A helical surface rich in charged and polar side chains poses a chemical problem: those groups are well solvated, and a binder that covers them has to make up for the water it displaces. The target here, a DUF5082 domain-containing protein from Bacillaceae, presents such a surface, and the binder is a nanobody (VHH) of 114 residues.

Target sequence: MGLYSELNSIQSVIHSRSRDIQEKISRLREAKYAIMSEQSQLLNEIKQIQQPELHTNWVGPRSDDYDAERESALQAMREIGHENYDEYVSSIESKIHLLEAQQSAVSFYGTLANDAEYLLSKGEDFYEQVSDKISDLKGRLF

Starting nanobody: QVQLQESGGGLVQAGGSLRLSCAASGSTSGIDAMGWYRQAPGKQREFVAISPGGSTYYAGSVKGRFTISRDNAKNTVYLQMNSLEPEDTAVYYCNVEKRGLEYWGQGTQVTVSA

Predicted starting complex, target first:
Amino acid sequence: MGLYSELNSIQSVIHSRSRDIQEKISRLREAKYAIMSEQSQLLNEIKQIQQPELHTNWVGPRSDDYDAERESALQAMREIGHENYDEYVSSIESKIHLLEAQQSAVSFYGTLANDAEYLLSKGEDFYEQVSDKISDLKGRLF
Amino acid sequence: QVQLQESGGGLVQAGGSLRLSCAASGSTSGIDAMGWYRQAPGKQREFVAISPGGSTYYAGSVKGRFTISRDNAKNTVYLQMNSLEPEDTAVYYCNVEKRGLEYWGQGTQVTVSA
Repeated sequence: MGLYSELNSIQSVIHSRSRDIQEKISRLREAKYAIMSEQSQLLNEIKQIQQPELHTNWVGPRSDDYDAERESALQAMREIGHENYDEYVSSIESKIHLLEAQQSAVSFYGTLANDAEYLLSKGEDFYEQVSDKISDLKGRLF
Repeated sequence: QVQLQESGGGLVQAGGSLRLSCAASGSTSGIDAMGWYRQAPGKQREFVAISPGGSTYYAGSVKGRFTISRDNAKNTVYLQMNSLEPEDTAVYYCNVEKRGLEYWGQGTQVTVSA
């Protein structure tokens, strides 16, 4: 019957969309953790570079200038390590949050399709209700 | 609805090893990631390691010394900690991510003596 075919098509679209959203979330989650790992590595390297050699036999203006330039570079690197990486992570988390909201909507469409399938199995008395549910689902999906 | 049980913490001398375990129970279908964070006294909680599937990611301070692994059949994550240093002393927390929600364990104390 046409209702079975239409419902099967709708269920296929719902499953495909759900799978696509889950894959996007998974890739963004991997990117988030890769960025966090890079940030941690950078900050750890900065910490190790901050071990000063303040006791060199070198006493003169060049030694003072080197230390000042080194501290300025280290401060800039700390700002990049915190601010830029934190912004990237926050942007990814926002995109994941949006996709999770989309996933919730698609999951709800799945429950509506399951309801329609149940009613379809109960026989002809419910065919108009099934047709209405299919029309509603098409409006939400397309 | 996810319950986490941590074990394996304790006191160890510098250079030693410990293995932490965290078993997830309850509604465990759909776990996306399992991992570890730690918090030393007076410091903010910091990332240690996480496994979002087959991939693994580590903090720079533990890379090469710590190894995270998962047994998906048991919904259990492990942290093998080798070459421990006093700076590794902290409460270690298990973290589980499922469908955008995070679940945390109660923490297990790791103390590394000089």

All structures and outcomes here are computed, and none comes from an assay. Each round makes one substitution in the parent sequence, meaning the best binder so far. Residues are numbered sequentially along each chain, not by an antibody convention.

## Round 1: Asp32Asn

Asp32Asn removes a negative charge from the binder's CDR1. The starting design has no reliably modelled position on the target, so Asp32 has no assignable partners. Scoring places the variant below the parent sequence in predicted binding. Its position is also uncertain, leaving no contacts to explain the drop.

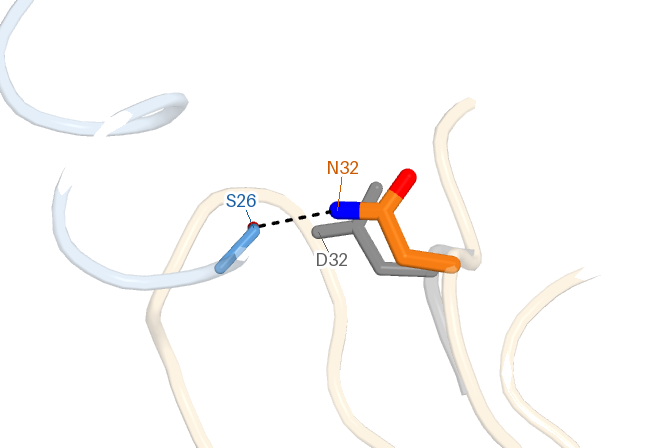
Asp32Asn near target Ser26, with the old binder overlaid on the new pose, the old side chain in gray, the new one in orange and the target in blue. The close-ups each come from a single predicted structure, whose polar contacts are dashed; the discussion ignores those that don't recur across predictions.

## Round 2: Ala59Thr

Ala59Thr puts a branched, hydroxyl-bearing side chain in CDR2, where binder Ala59 likewise has no known partners. The variant's predicted affinity sinks below that of the parent sequence. The complex remains unresolved, so the cause is unclear.

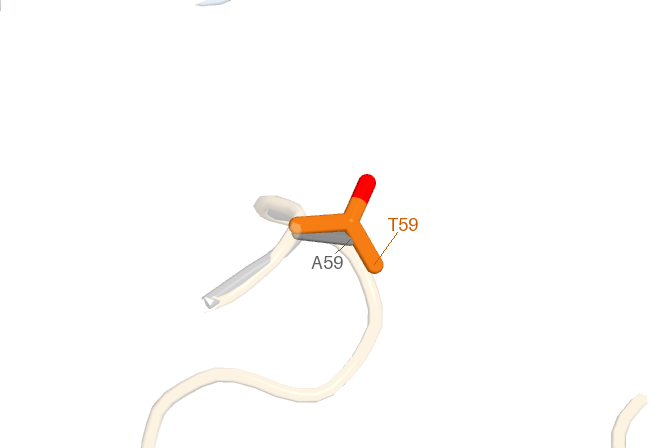
Ala59Thr, with the old binder overlaid on the new pose and no target residue near enough to draw.

## Round 3: Gly100Ile

Gly100Ile adds a hydrophobic side chain to CDR3, at a glycine whose contacts are undefined. Of the two sequences, the better predicted binder is the variant, which becomes the parent sequence. The nanobody now takes a defined position, with its Ile100 against target His97 and Glu100. Isoleucine probably helps by covering the histidine ring and the glutamate's methylenes, and it may also stiffen the loop.

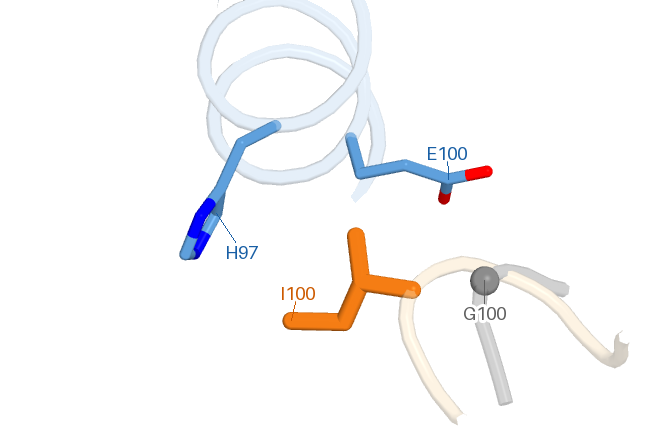
Gly100Ile with target His97 and Glu100.

## Round 4: Tyr57Leu

Tyr57Leu replaces a CDR2 tyrosine that hydrogen-bonds to target Glu30 and lies along target Glu30, Tyr33, Ala34 and Ser37. Modelled binding after the substitution is much weaker, and the complex can no longer be placed reliably. Leucine has neither the hydroxyl nor the broad ring, so hydrophobicity alone seems insufficient here.

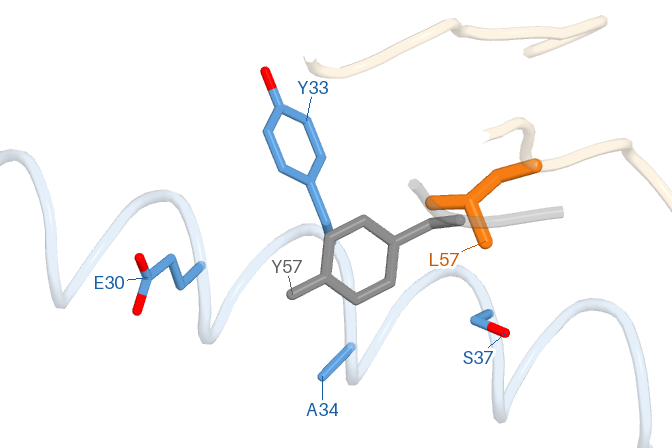
Tyr57Leu with target Glu30, Tyr33, Ala34 and Ser37.

## Round 5: Glu97Thr

The binder is changed by Glu97Thr in CDR3, where the glutamate forms a salt bridge with target Lys32 and both touches and hydrogen-bonds to target Tyr33. What follows is a large predicted impairment. No dependable binding mode remains, probably because threonine lacks the charge and the reach to serve these partners.

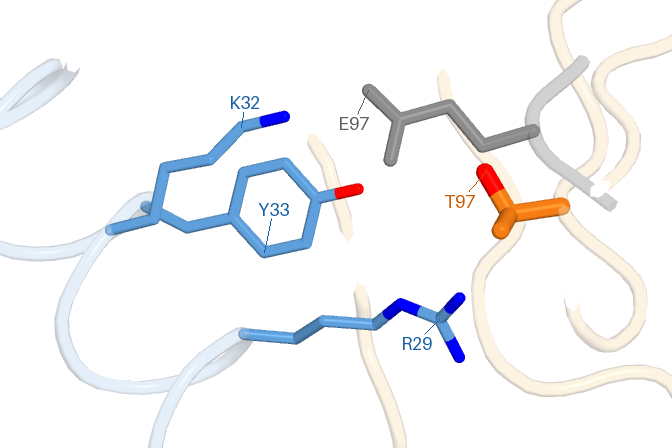
Glu97Thr with target Arg29, Lys32 and Tyr33.

## Round 6: Ala59Pro

Ala59Pro alters a CDR2 residue that only grazes target Ser40. Scoring puts the variant's predicted binding far below the parent sequence, and its placement becomes uncertain. So light a contact hardly explains this. Proline removes an amide hydrogen and restricts the backbone, which may distort this stretch of the nanobody.

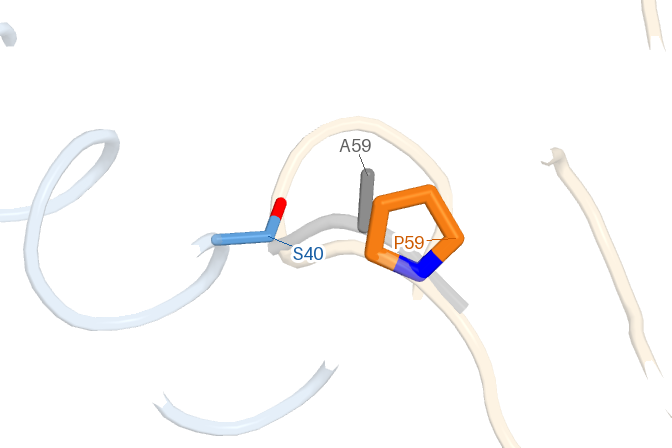
Ala59Pro with target Ser40.

## Round 7: Arg99Asn

Arg99Asn shortens and neutralizes a CDR3 residue. Binder Arg99 rests against target Glu100 in a salt bridge, while a backbone hydrogen bond links it to target Arg29. The variant's expected affinity falls far below that of the parent sequence. The model finds no settled arrangement for it, plausibly because asparagine cannot replace the long-reaching charge pair.

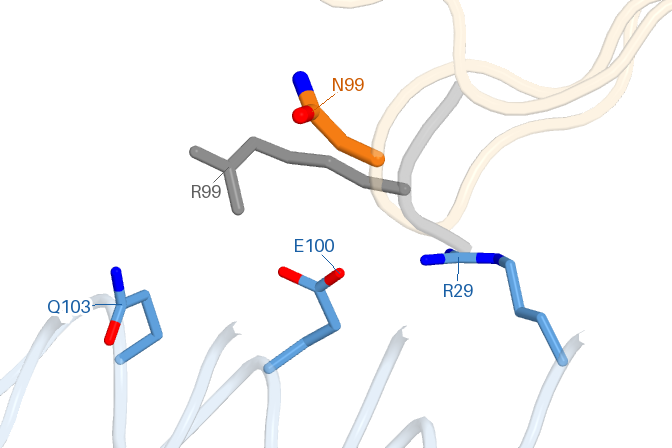
Arg99Asn, overlaid on the earlier design's pose, with target Arg29, Glu100 and Gln103.

## Round 8: Lys98Ile

Lys98Ile replaces a CDR3 lysine that has no consistent contact with the target. Between the parent sequence and the variant, the prediction favors the variant, and Ile98 is carried forward alongside Ile100. The new residue has no consistent partner either, and binder Ala33 loses its packing against target Tyr33, so contacts do not explain the gain. A β-branched residue may help hold the loop in shape.

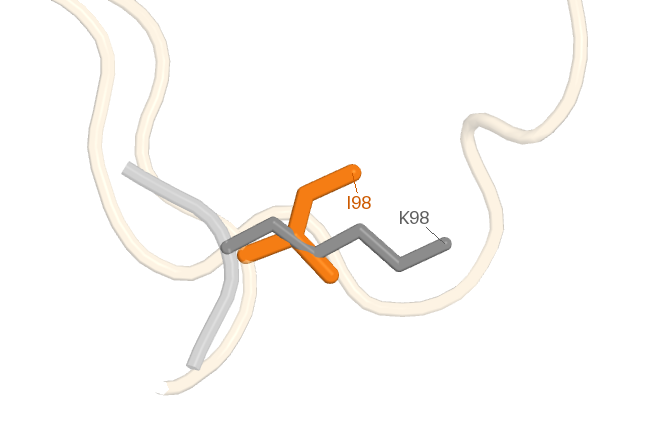
Lys98Ile, with no target residue near enough to draw.

## Round 9: Arg99Tyr

Arg99Tyr puts an aromatic ring in place of the CDR3 arginine. In the current parent sequence, Arg99 keeps its links to target Arg29 and Glu100 and also hydrogen-bonds to target Ser104 and the Glu100 backbone. Binding after the substitution is predicted to be much weaker.

Tyr99 retains the backbone hydrogen bond to target Arg29 and leans on target Gln103, but the Glu100 and Ser104 interactions vanish. Binder Glu97 also loses target Lys32, and binder Ile100 leaves target His97. The arginine appears to position CDR3 in a way that bulk alone cannot.

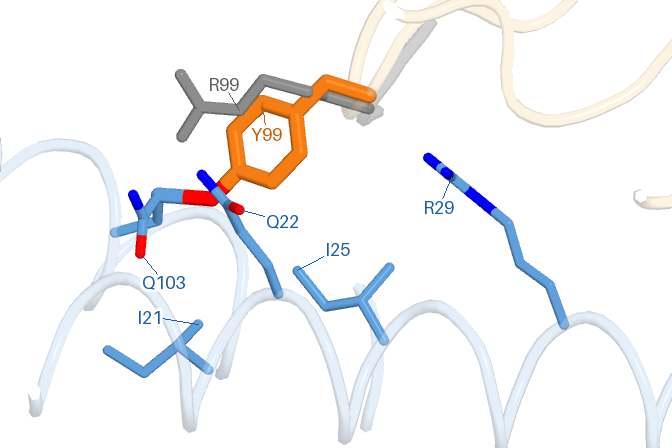
Arg99Tyr, with the old binder overlaid on the new pose, near target Ile21, Gln22, Ile25, Arg29 and Gln103.

## Round 10: Ile100Gln

The binder is changed by Ile100Gln, at the CDR3 residue lying against target His97 and Glu100. The computed result is a severe impairment of binding. The nanobody loses its defined position, suggesting that a flexible polar side chain is a poor stand-in for compact hydrophobic packing, even beside polar target residues.

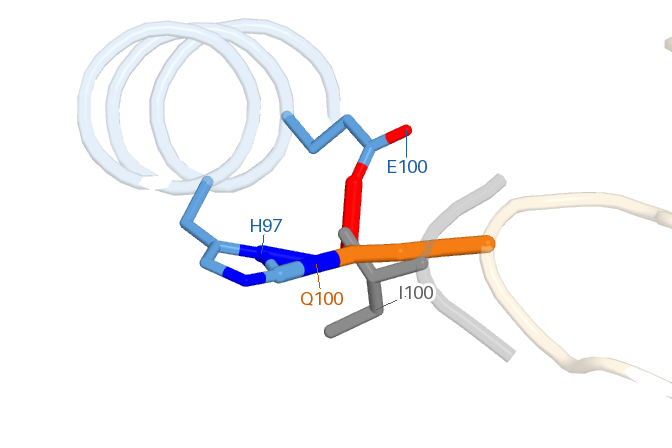
Ile100Gln with target His97 and Glu100.

## Round 11: Pro52Asp

Pro52Asp introduces a charge in CDR2, where the proline sits against target Tyr33. Scoring ranks the variant far below the parent sequence in predicted binding. Asp52 touches target Arg29 and Tyr33, forming a salt bridge with the first and a hydrogen bond with the second, but the nanobody sits differently on the target. Proline's rigid, nonpolar ring may support an arrangement worth more than these new bonds.

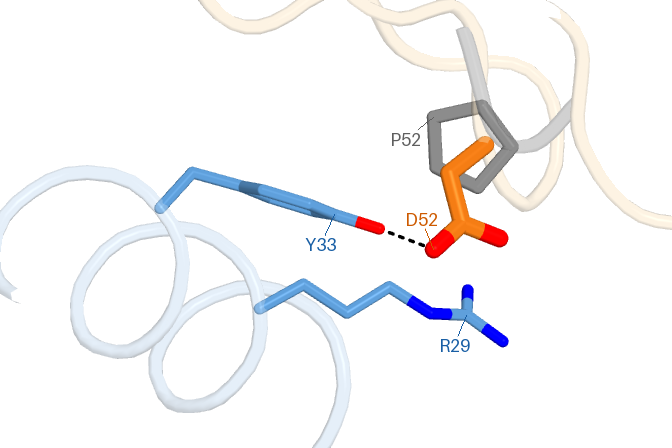
Pro52Asp, with the old binder overlaid on the new pose, beside target Arg29 and Tyr33.

## Round 12: Ser55Lys

Ser55Lys replaces a CDR2 serine that hydrogen-bonds to target Glu30. The variant's modelled affinity drops below that of the parent sequence. Lys55 lies against that glutamate and forms a salt bridge with it, but binder Tyr57 loses its own hydrogen bond there. The lysine probably competes with the tyrosine, whereas the small serine can share the carboxylate.

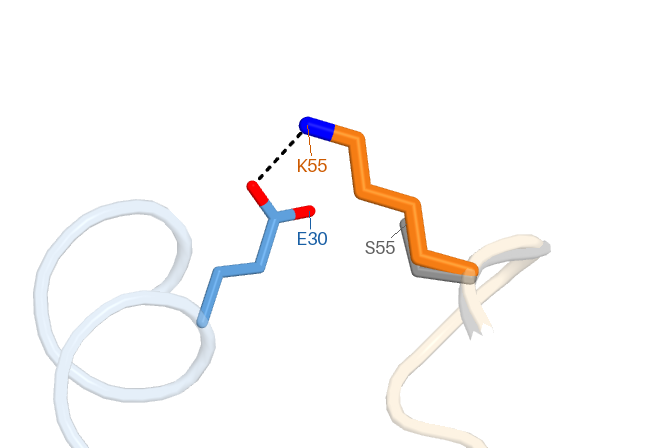
Ser55Lys with target Glu30.

## Round 13: Ala33Ile

Ala33Ile enlarges a CDR1 residue that just brushes target Tyr33. Of the two sequences, the parent is the better predicted binder by a wide margin. The variant has no trustworthy placement, and a likely reason is that isoleucine crowds the space the target's ring occupies.

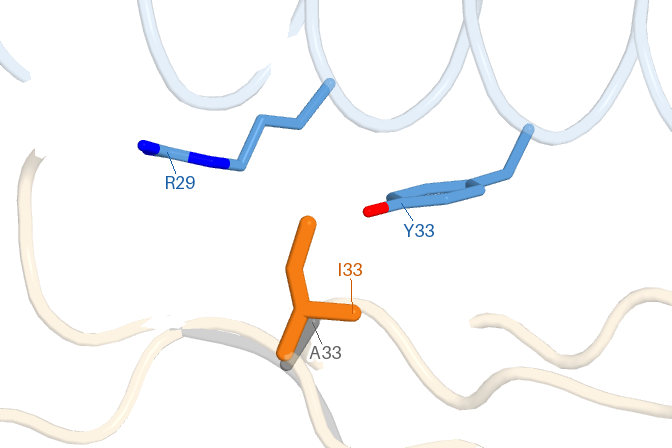
Ala33Ile, overlaid on the earlier design's pose, with target Arg29 and Tyr33.

## Round 14: Arg99Gln

Arg99Gln puts a fairly long, neutral hydrogen-bonding residue where the CDR3 arginine engages target Arg29, Glu100 and Ser104. Computed binding after the substitution is much weaker. Gln99 keeps only the backbone hydrogen bond to target Arg29. Taken with the asparagine and tyrosine variants, this points to a need for arginine's combination of reach, charge and hydrogen-bond donors.

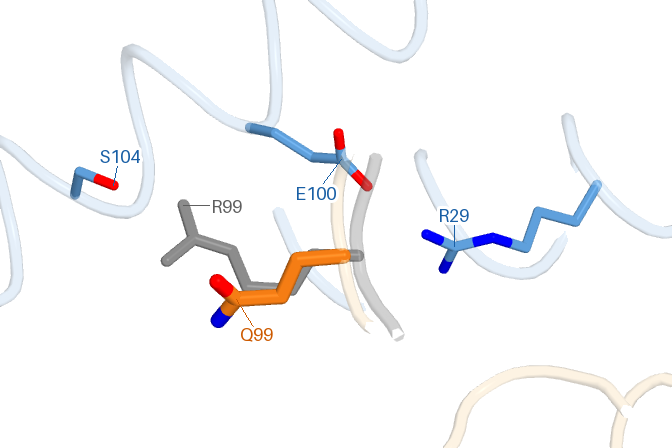
Arg99Gln with target Arg29, Glu100 and Ser104.

## Round 15: Ile100Pro

The binder is changed by Ile100Pro, again at the CDR3 contact with target His97 and Glu100. The predicted effect on binding is an impairment. Pro100 only skims target Glu100 and no longer reaches His97. Binder Arg99 loses its backbone hydrogen bond to target Arg29 and now has that like charge close by, while the salt bridge from binder Glu97 to target Lys32 disappears. Proline seems to offer too little surface and to reshape the loop.

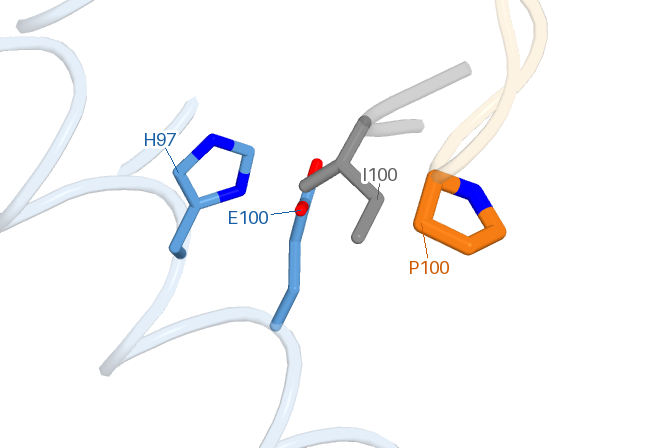
Ile100Pro with target His97 and Glu100.

## Round 16: Ile50Gly

Ile50Gly removes a CDR2 side chain that presses against target Tyr33. Scoring places the variant far above the parent sequence in predicted binding, and it becomes the new parent. Gly50 makes only slight contact with that tyrosine, but binder Ala33 and Phe47 now close against it. Removing the isoleucine probably lets the ring settle deeper into the nanobody. The gain comes despite binder Glu102 now lying near the like-charged target Glu93.

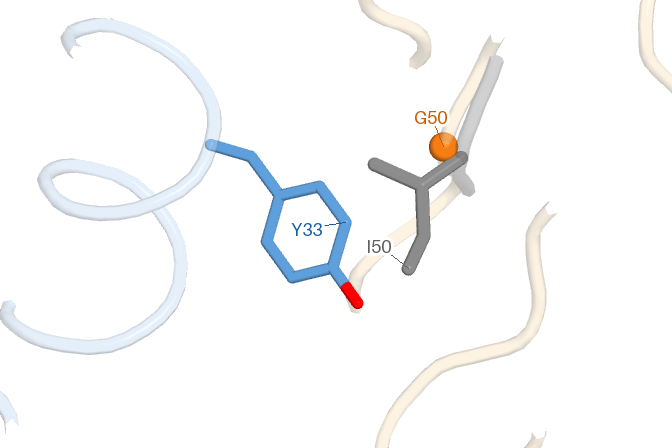
Ile50Gly with target Tyr33.

## Round 17: Asp32Trp

Asp32Trp replaces a CDR1 aspartate that lies against target Arg29 in a salt bridge and is also near the like-charged target Glu100. The variant's predicted affinity falls below that of the parent sequence.

Trp32 contacts target Arg29 and Tyr33, and binder Glu102 gains a salt bridge with target Lys32. However, binder Pro52 loses contact with target Arg29, and binder Glu97 loses both its salt bridge to that arginine and its packing against target Tyr33. Since asparagine also fared worse, albeit in the starting design, the negative charge probably matters here.

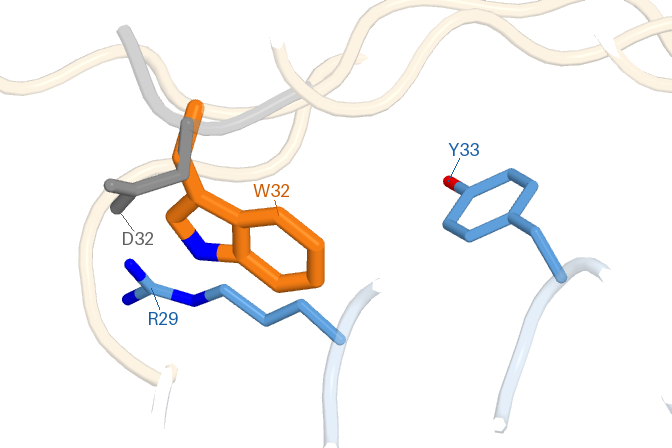
Asp32Trp with target Arg29 and Tyr33.

## What the predictions favor

The best design is Ile50Gly/Lys98Ile/Gly100Ile. It has a confidently modelled interface and is predicted to bind far better than the starting nanobody.

Final sequence: QVQLQESGGGLVQAGGSLRLSCAASGSTSGIDAMGWYRQAPGKQREFVAGSPGGSTYYAGSVKGRFTISRDNAKNTVYLQMNSLEPEDTAVYYCNVEIRILEYWGQGTQVTVSA

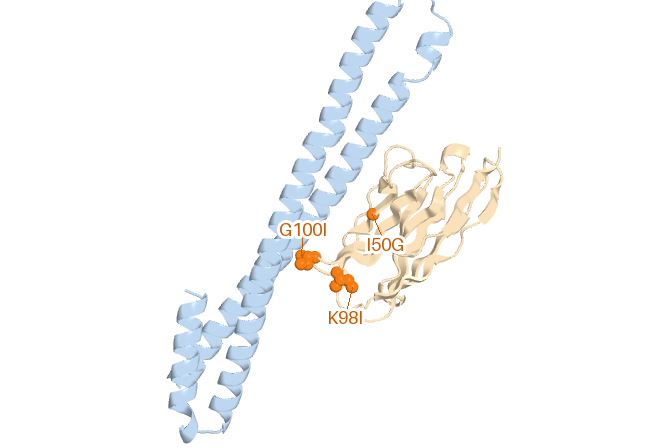
The whole final complex, with the target in pale blue, the binder in pale orange and the side chains that differ from the start as orange spheres.

The predictions favor a roomy pocket for target Tyr33, lined by binder Ala33, Phe47, Pro52, Tyr57 and Glu97, with glycine at binder position 50 leaving space. Around it they favor matched charges: binder Asp32 and Glu97 for target Arg29, binder Glu97 for target Lys32, and binder Arg99 for target Glu100, with a hydrogen bond to target Ser104 as well.

Target Glu30 is best served by the hydroxyls of binder Ser55 and Tyr57, and target His97 and Glu100 by a branched hydrophobic residue at binder position 100. Isoleucine is also preferred to lysine at binder position 98, apparently indirectly. Binder Tyr58 and Gly60 extend the interface through backbone hydrogen bonds to target Ser37 and Ser40.

The models argue against bulk at binder positions 33 and 50, proline at 59 or 100, neutral replacements at 32, 97 or 99, and new salt bridges that displace existing bonds or shift the nanobody on the target.